# Antibody side chains at the surface of an Rrf2 family transcriptional regulator

A protein surface that mixes acids and bases is awkward to bind, because a charge that complements one residue may repel the next. This site, on a bacterial Rrf2 family transcriptional regulator, posed that problem, with lysine, arginine, glutamate and aspartate spread over helices and loops. The binder was an antibody Fv. All structures and outcomes here were predicted by computer, and none was tested experimentally.

Target sequence: MKLITRNTDYAMRALCYIARQTKESVSAAEMVAALKIPRPFLRKILQILSGEGLLKSTKGQGGGFSLSSPKEKIFLTDLIRIFQSTIQLNECIFKKKICPNRSTCALKKEIDGIEQEVLGRLGRINIASLLKNGKAVSTRDKK

Starting design: VH: DVQLQESGPSLVKPSQTLSLTCSVTGDSITNQWWSWIRKFPGNRLEYMGYVDAKGRTVYNPSLKSRISITRDTSKNQYYLDLNSVTTEDTATYYCANDSLDYWGQGTLVTVSA VL: DIVLTQSPATLSVTPGNSVSLSCRASQSVDDLLHWYQQKSHESPRLLIKYANELQSGIPSRFSGSGSGTDFTLSINSVETEDFGMYFCQQSNGRTSTFGGGTKLEIK

A model of the two together, with the target as the first chain:
């Protein structure tokens, strides 16, 4: 089962990296080095994100990127829409028309409920929530 | 520095459309997301909605059938239209970036016959 | 909608004393809770972002704490310039809501 494609994952990681930085903009070269994403893929992803209005690009040598919106307004479902067109949970988790039996109709009902819960949770994931979870895990408060 | 300024009529009659302009200087409106907020006479603030960097909009559900937020990138302005106003729409209207750290000075709009 | 309830509605304080203002959310907003000050005839001013991030240019006597549903704005040694309205705002979702405000006034 695959909820998120490579491009969606790379986009999410790039946006989280940019959102963590205290400086005004982040270069593509810096992100290549930090994220270990191949430069051609990262460049394409950054161009798509900028074209979708999620990133602002800064002119000049090397260039740079910053978020166009508050980090909590950039949702995972937005990225799935941009890079995957649709959420393919039904086709990734379960085959179409598992069985026409009455018992498989009851199972399909339970599976539809699970899918609705997954879609609901995905719809609440944004850059801010991912940064919070990452901070809680890394906890770099050594004093 | 980003600066925002609201402009428009200070008096609107009931059932008409309230129309306001926000003029943005110091940055292109295509570089951020922009919102409208209003403050009622009792000091209650209401988030009305936003327009994103590509012109897509999201509205407060309580206003969804009456509100429209648009922009003109060539003038670096974005707009609020609120249809079918009543006296309950009397408020000070603010434009702001959607991070809500840059605000206009606010404009009082009174809805009365 | 996520309802933010601020208490008290009015808080009278002698300058030099410290105060705490409460904001409670009807459901968890994680740390997506922000604090604003608004003085008469002025626009709101952002004080604290993400529950506890003091904004540039805001005096260090302001601090924020809390997560989930319970949040506090603290003002250590209130100065006369601090009197006015204080609002919390949550951004957990595509649209935001604000609290009803706390008026901070001279005792």
């Amino acid at each position: 089962m695959k909820l998120i494609t490579r491009n969606t994952d790379y986009a999410m990681r790039a946006l989280c990296y940019i959102a963590r930085q205290t400086k005004e903009s982040v270069s593509a070269a810096e992100m290549v080095a930090a994220l270990k994403i191949p430069r051609p893929f990262l460049r394409k992803i950054l161009q798509i994100l900028s074209g979708e209005g999620l990133l602002k690009s800064t002119k000049g040598q090397g260039g740079g990127f910053s978020l166009s919106s508050p980090k909590e307004k950039i949702f995972l479902t937005d990225l799935i829409r941009i890079f995957q067109s649709t959420i393919q949970l039904n086709e990734c988790i379960f085959k179409k028309k598992i069985c026409p039996n009455r018992s498989t109709c009851a199972l399909k009902k339970e599976i539809d409920g699970i899918e609705q819960e997954v879609l609901g949770r995905l719809g609440r994931i944004n850059i801010a929530s991912l940064l919070k979870n990452g901070k809680a895990v890394s906890t770099r408060d050594k004093k | 520095d980003v600066q925002l300024q609201e402009s428009g009529p200070s008096l609107v009659k009931p059932s008409q459309t309230l129309s306001l302009t926000c003029s943005v200087t110091g940055d292109s409106i295509t570089n951020q997301w922009w919102s409208w907020i209003r403050k009622f006479p009792g000091n209650r603030l209401e988030y009305m909605g936003y327009v994103d960097a590509k012109g897509r909009t999201v509205y407060n559900p309580s206003l969804k059938s009456r509100i429209s937020i648009t922009r003109d990138t060539s003038k670096n302005q974005y707009y609020l239209d609120l249809n079918s106003v009543t006296t309950e729409d009397t408020a000070t209207y603010y434009c702001a970036n959607d991070s809500l750290d840059y605000w206009g000075q606010g404009t009082l709009v009174t809805v009365s016959a | 909608d996520i309802v933010l309830t601020q208490s008290p509605a009015t808080l009278s304080v002698t300058p030099g004393n410290s105060v705490s203002l409460s904001c409670r959310a009807s459901q968890s907003v994680d740390d997506l809770l922000h604090w604003y000050q608004q003085k008469s005839h002025e626009s709101p001013r952002l004080l604290i972002k993400y529950a506890n991030e003091l904004q540039s240019g805001i005096p260090s006597r302001f601090s924020g704490s809390g997560s989930g549903t319970d949040f506090t704005l603290s003002i250590n040694s209130v100065e006369t310039e601090d009197f006015g309205m204080y609002f919390c705002q949550q951004s957990n979702g595509r649209t935001s809501t604000f609290g009803g405000g706390t008026k901070l006034e001279i005792k």

Numbering is sequential along each chain. Antibody residues are labeled VH or VL, and unlabeled residues belong to the target. Each step was made on, and compared with, the best design so far, called the working design.

Step 1. Methionine in place of VL Leu32 was computed to be unfavorable. The leucine had rested against Glu72 and Ala128 of the target, but the variant could not be placed with confidence. A compact, branched side chain may have fitted there better than a long, flexible one.

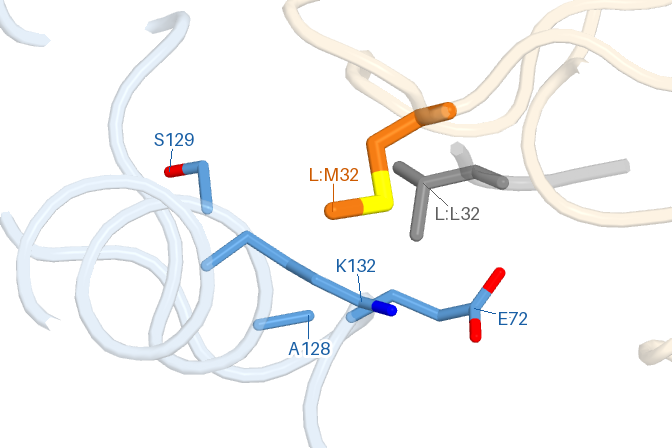
Methionine in place of VL Leu32, with the old side chain gray, the new one orange, and target Glu72, Ala128, Ser129 and Lys132 blue. Each close-up shows one of several predicted models, with close polar atoms joined by dashes; a bond that most other predictions lack is treated as absent in the text.

Step 2. Aspartate in place of VH Gln32, together with tyrosine in place of VH Asp101, was computed to be unfavorable. The glutamine had only grazed Ser68, and VH Asp101 had made no consistent target contact. Such sparse contacts did not explain why the variant lacked a reliable binding geometry, and neither substitution could be singled out.

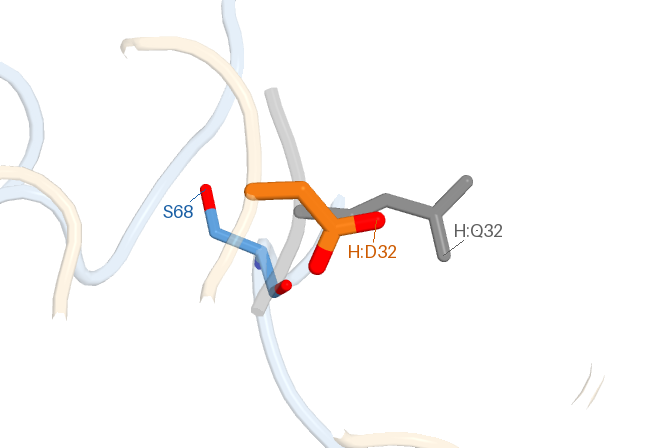
Aspartate in place of VH Gln32, near target Ser68.

Step 3. With tyrosine in place of VL Arg94, the computed result was unfavorable. The arginine had formed a salt bridge with Asp78, lain against Phe75 and hydrogen-bonded through its own backbone to Lys73. No dependable model of the new complex emerged. Tyrosine could in principle pack against phenylalanine, but it had no charge to offer Asp78, a plausible cause of the setback.

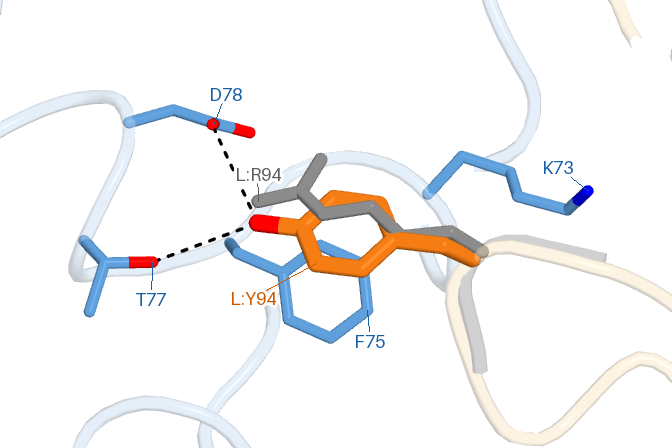
Tyrosine in place of VL Arg94, with target Lys73, Phe75, Thr77 and Asp78.

Step 4. Glutamate in place of VH Gln32 was computed to be unfavorable. Again the slight contact with Ser68 gave way to an uncertain placement. Because glutamate and glutamine are nearly identical in shape, the added charge or the lost amide donor was the likely cause, consistent with the aspartate tried in step 2.

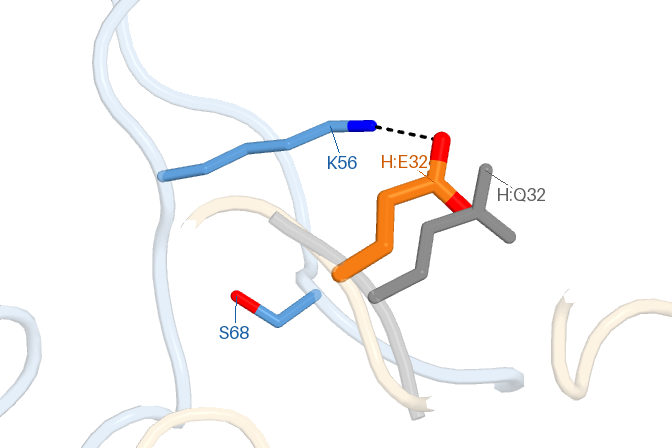
Glutamate in place of VH Gln32, near target Lys56 and Ser68.

Step 5. The computation found glutamate in place of VL Ser91 unfavorable. The serine had sat against Glu72 and hydrogen-bonded to it, whereas the variant had no well-defined position on the target. Exchanging a small hydroxyl for a larger acid beside another carboxylate probably brought both crowding and repulsion.

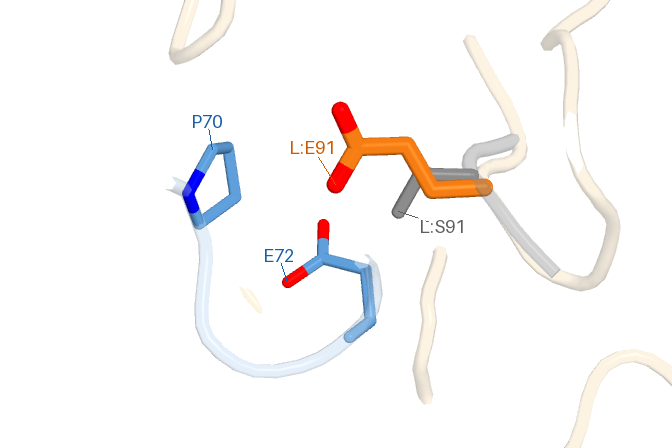
Glutamate in place of VL Ser91, overlaid on the earlier design's pose beside target Pro70 and Glu72.

Step 6. Glutamine in place of VH Asp52 was computed to be favorable, and the variant became the working design. Neither side chain touched the target consistently, so the effect appeared indirect. VH Tyr47 gained a hydrogen bond to Lys73. VH Arg56 came to lie against Arg81, giving up its salt bridge and its hydrogen bond to the backbone of Glu52. Removing the charge may have let neighboring side chains resettle, although this exchange of contacts did not clearly explain the gain.

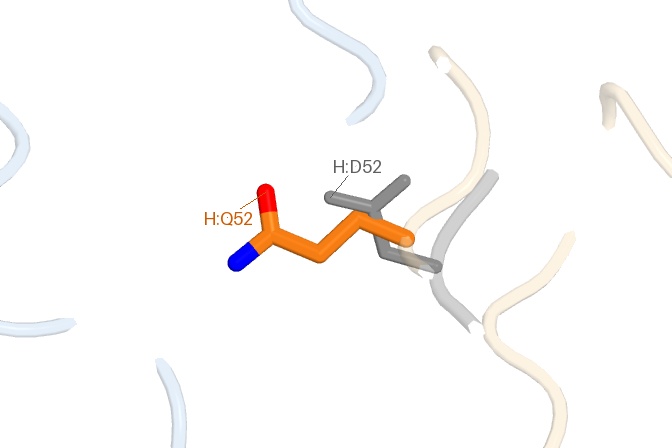
Glutamine in place of VH Asp52, with no target residue near enough to be shown.

Step 7. Glutamine in place of VL Ser91, combined with lysine in place of VL Arg94, was computed to be strongly unfavorable. The serine had bonded to Glu72, and the arginine had by now added a hydrogen bond with Thr77 to its earlier contacts. The variant could not be positioned reliably. Glutamine may have been too large, and lysine lacks arginine's broad array of hydrogen-bond donors, but their effects could not be separated.

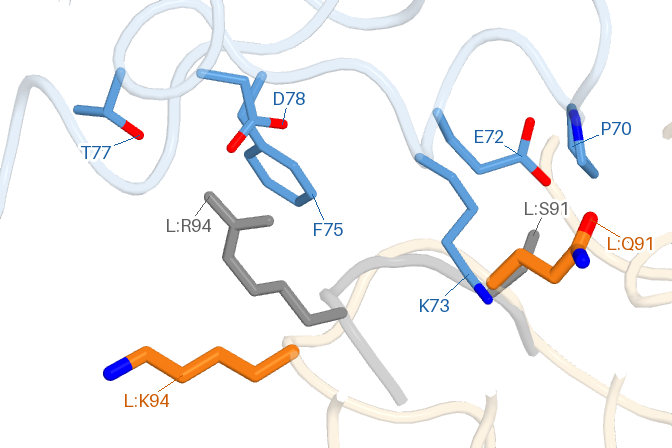
Glutamine in place of VL Ser91 and lysine in place of VL Arg94, overlaid on the earlier design's pose near target Glu72, Lys73, Phe75, Thr77 and Asp78.

Step 8. For serine in place of VH Ala53 and glutamate in place of VL Tyr50, the computed outcome was strongly unfavorable. The alanine had touched Gly53, while the tyrosine had covered Lys71 and Glu72 and hydrogen-bonded to the latter. No trustworthy arrangement was obtained for the variant. Losing the ring and setting an acid beside Glu72 offered one explanation, though the serine may also have contributed.

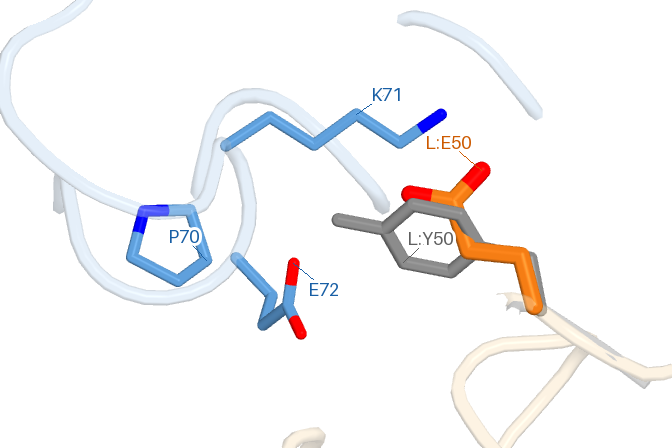
Glutamate in place of VL Tyr50, overlaid on the earlier design's pose beside target Pro70, Lys71 and Glu72.

Step 9. Leucine in place of VH Arg56 was computed to be unfavorable. The arginine had packed against Arg81 despite their like charges. Leucine removed that repulsion but scarcely reached Arg81, and VL Arg94 lost its hydrogen bond to Thr77. Relief of the charge apparently did not compensate for the lost contacts.

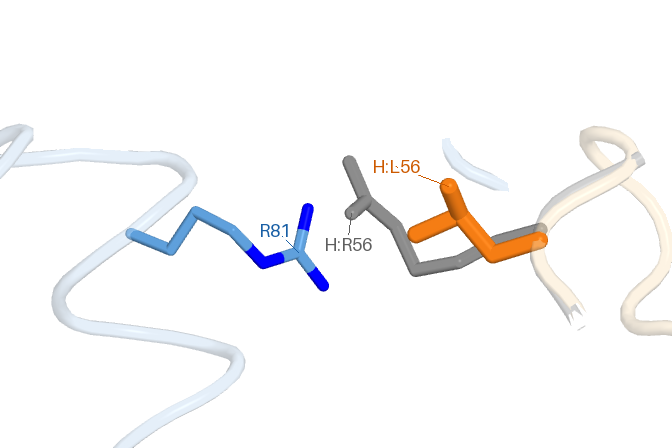
Leucine in place of VH Arg56, beside target Arg81.

Step 10. Glutamine in place of VH Arg56, along with tyrosine in place of VH Val58, was computed to be favorable, and both were carried forward. The glutamine preserved the packing against Arg81 without a positive charge. The tyrosine just brushed Asp78, where valine had made no lasting contact.

Nearby, VH Gln52 gained hydrogen bonds to Asp78 and Arg81, as suits an amide that both donates and accepts. VH Trp33 moved its hydrogen bond from the backbone of Gly53 to that of Glu52, and VH Ala53 left Gly53. This reorganized polar network plausibly accounted for the gain, which could not be assigned to either substitution alone.

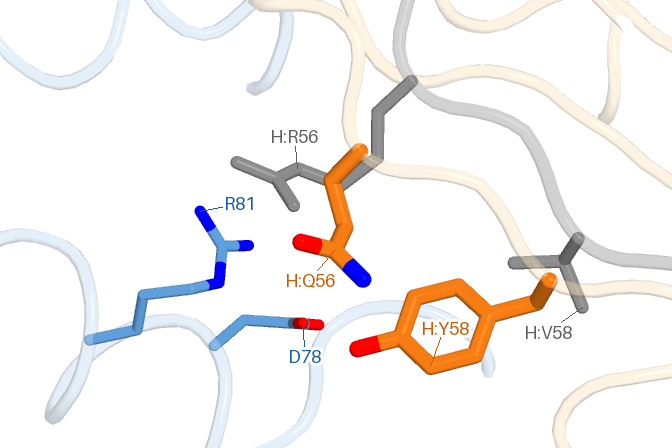
Glutamine in place of VH Arg56 and tyrosine in place of VH Val58, with target Asp78 and Arg81.

Step 11. Arginine in place of VH Lys54, paired with leucine in place of VL Gly93, gave an unfavorable computed result. The arginine lay against Glu52 as the lysine had, and the leucine, like the glycine, only skimmed Lys73 and Phe75. These unchanged contacts left the decline unexplained.

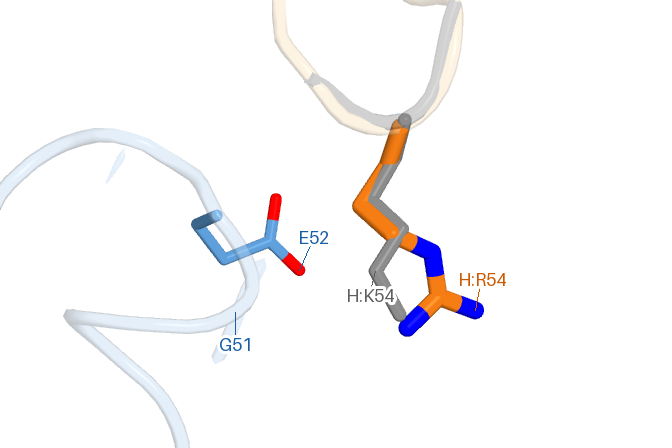
Arginine in place of VH Lys54, near target Gly51 and Glu52.

Step 12. Lysine in place of VL Tyr50 was computed to be strongly unfavorable. It formed a salt bridge with Glu72 but brought a positive charge close to Lys71. The tyrosine's packing on both residues disappeared, as did the hydrogen bond and packing between VL Ser91 and Glu72. Together with step 8, this suggested that adjacent opposite charges were better met by a neutral ring bearing a hydroxyl than by either charge.

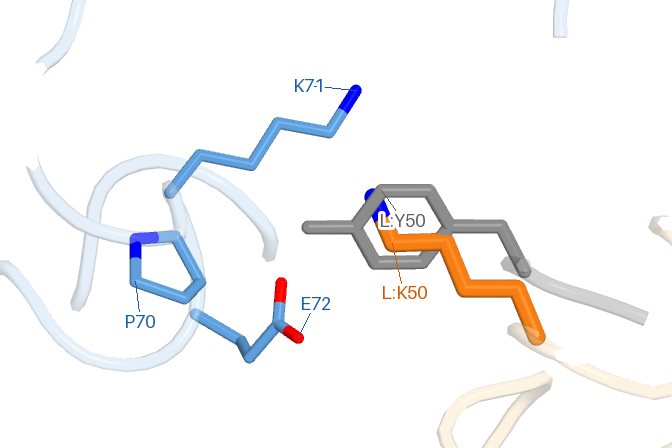
Lysine in place of VL Tyr50, beside target Pro70, Lys71 and Glu72.

Step 13. Glycine in place of VH Ser99 was computed to be favorable and entered the working design. The serine had pressed against Pro70, which glycine hardly touched. Meanwhile, VH Asp98 traded its salt bridge with Lys73 for packing and a hydrogen bond at Ser69. The smaller, more flexible residue may have allowed the third VH loop to settle more comfortably.

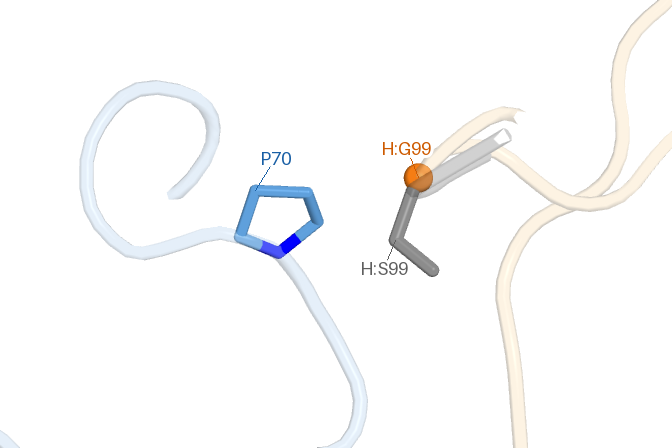
Glycine in place of VH Ser99, beside target Pro70.

Step 14. Lysine in place of VH Tyr58, with glutamate in place of VL Ser91, was computed to be strongly unfavorable. The tyrosine had made only marginal contact with Asp78, the serine had bonded to Glu72, and the variant's placement was uncertain. The glutamate had been unfavorable alone in step 5 and was the likelier cause, leaving the lysine's effect unknown.

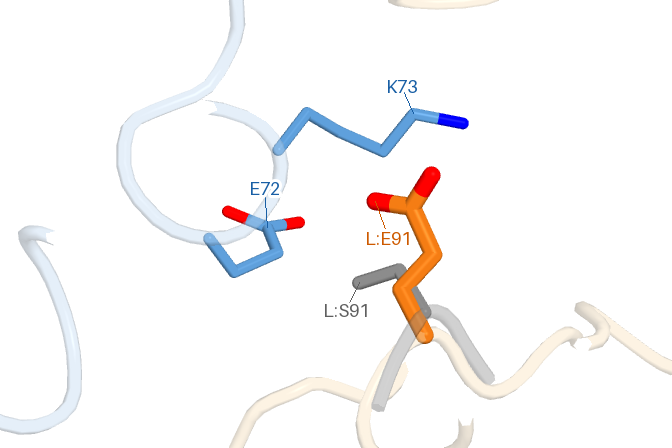
Glutamate in place of VL Ser91, overlaid on the earlier design's pose near target Glu72 and Lys73.

The best design overall was that of step 13, with glutamine in place of both VH Asp52 and VH Arg56, tyrosine in place of VH Val58 and glycine in place of VH Ser99. VL was unchanged. It was computed to be far more favorable than the start, and its interface was predicted with confidence.

Final design: VH: DVQLQESGPSLVKPSQTLSLTCSVTGDSITNQWWSWIRKFPGNRLEYMGYVQAKGQTYYNPSLKSRISITRDTSKNQYYLDLNSVTTEDTATYYCANDGLDYWGQGTLVTVSA VL: DIVLTQSPATLSVTPGNSVSLSCRASQSVDDLLHWYQQKSHESPRLLIKYANELQSGIPSRFSGSGSGTDFTLSINSVETEDFGMYFCQQSNGRTSTFGGGTKLEIK

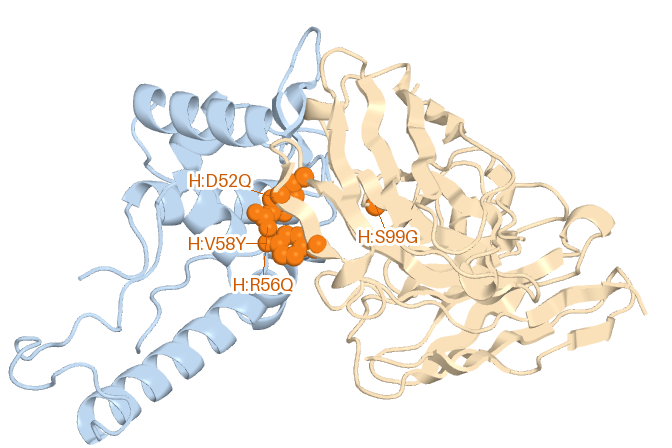
The final complex, with the target pale blue, the binder pale orange and the side chains that differ from the start as orange spheres.

Against this target, the predictions favored meeting Glu72 with uncharged side chains: an aromatic hydroxyl at VL Tyr50, a small hydroxyl at VL Ser91 and a branched hydrocarbon at VL Leu32. They favored arginine at VL position 94, spanning Lys73, Phe75, Thr77 and Asp78. Near Asp78 and Arg81 they favored neutral amides at VH positions 52 and 56, the latter tested only alongside VH Tyr58. Glycine was preferred to serine at VH position 99, beside Pro70.

Other modeled contacts were never tested by substitution. VH Trp33 lay on Leu54 and Ser69, VH Tyr47 and VH Tyr50 met Lys73, VH Asp98 bonded to Ser69, and VL Asp30 paired with Lys132.

The predictions argued against a charge at VL position 50, larger side chains at VL position 91, an acid at VH position 32 and leucine at VH position 56. On this mixed surface, they generally favored close-fitting, neutral hydrogen-bonding groups over added charge.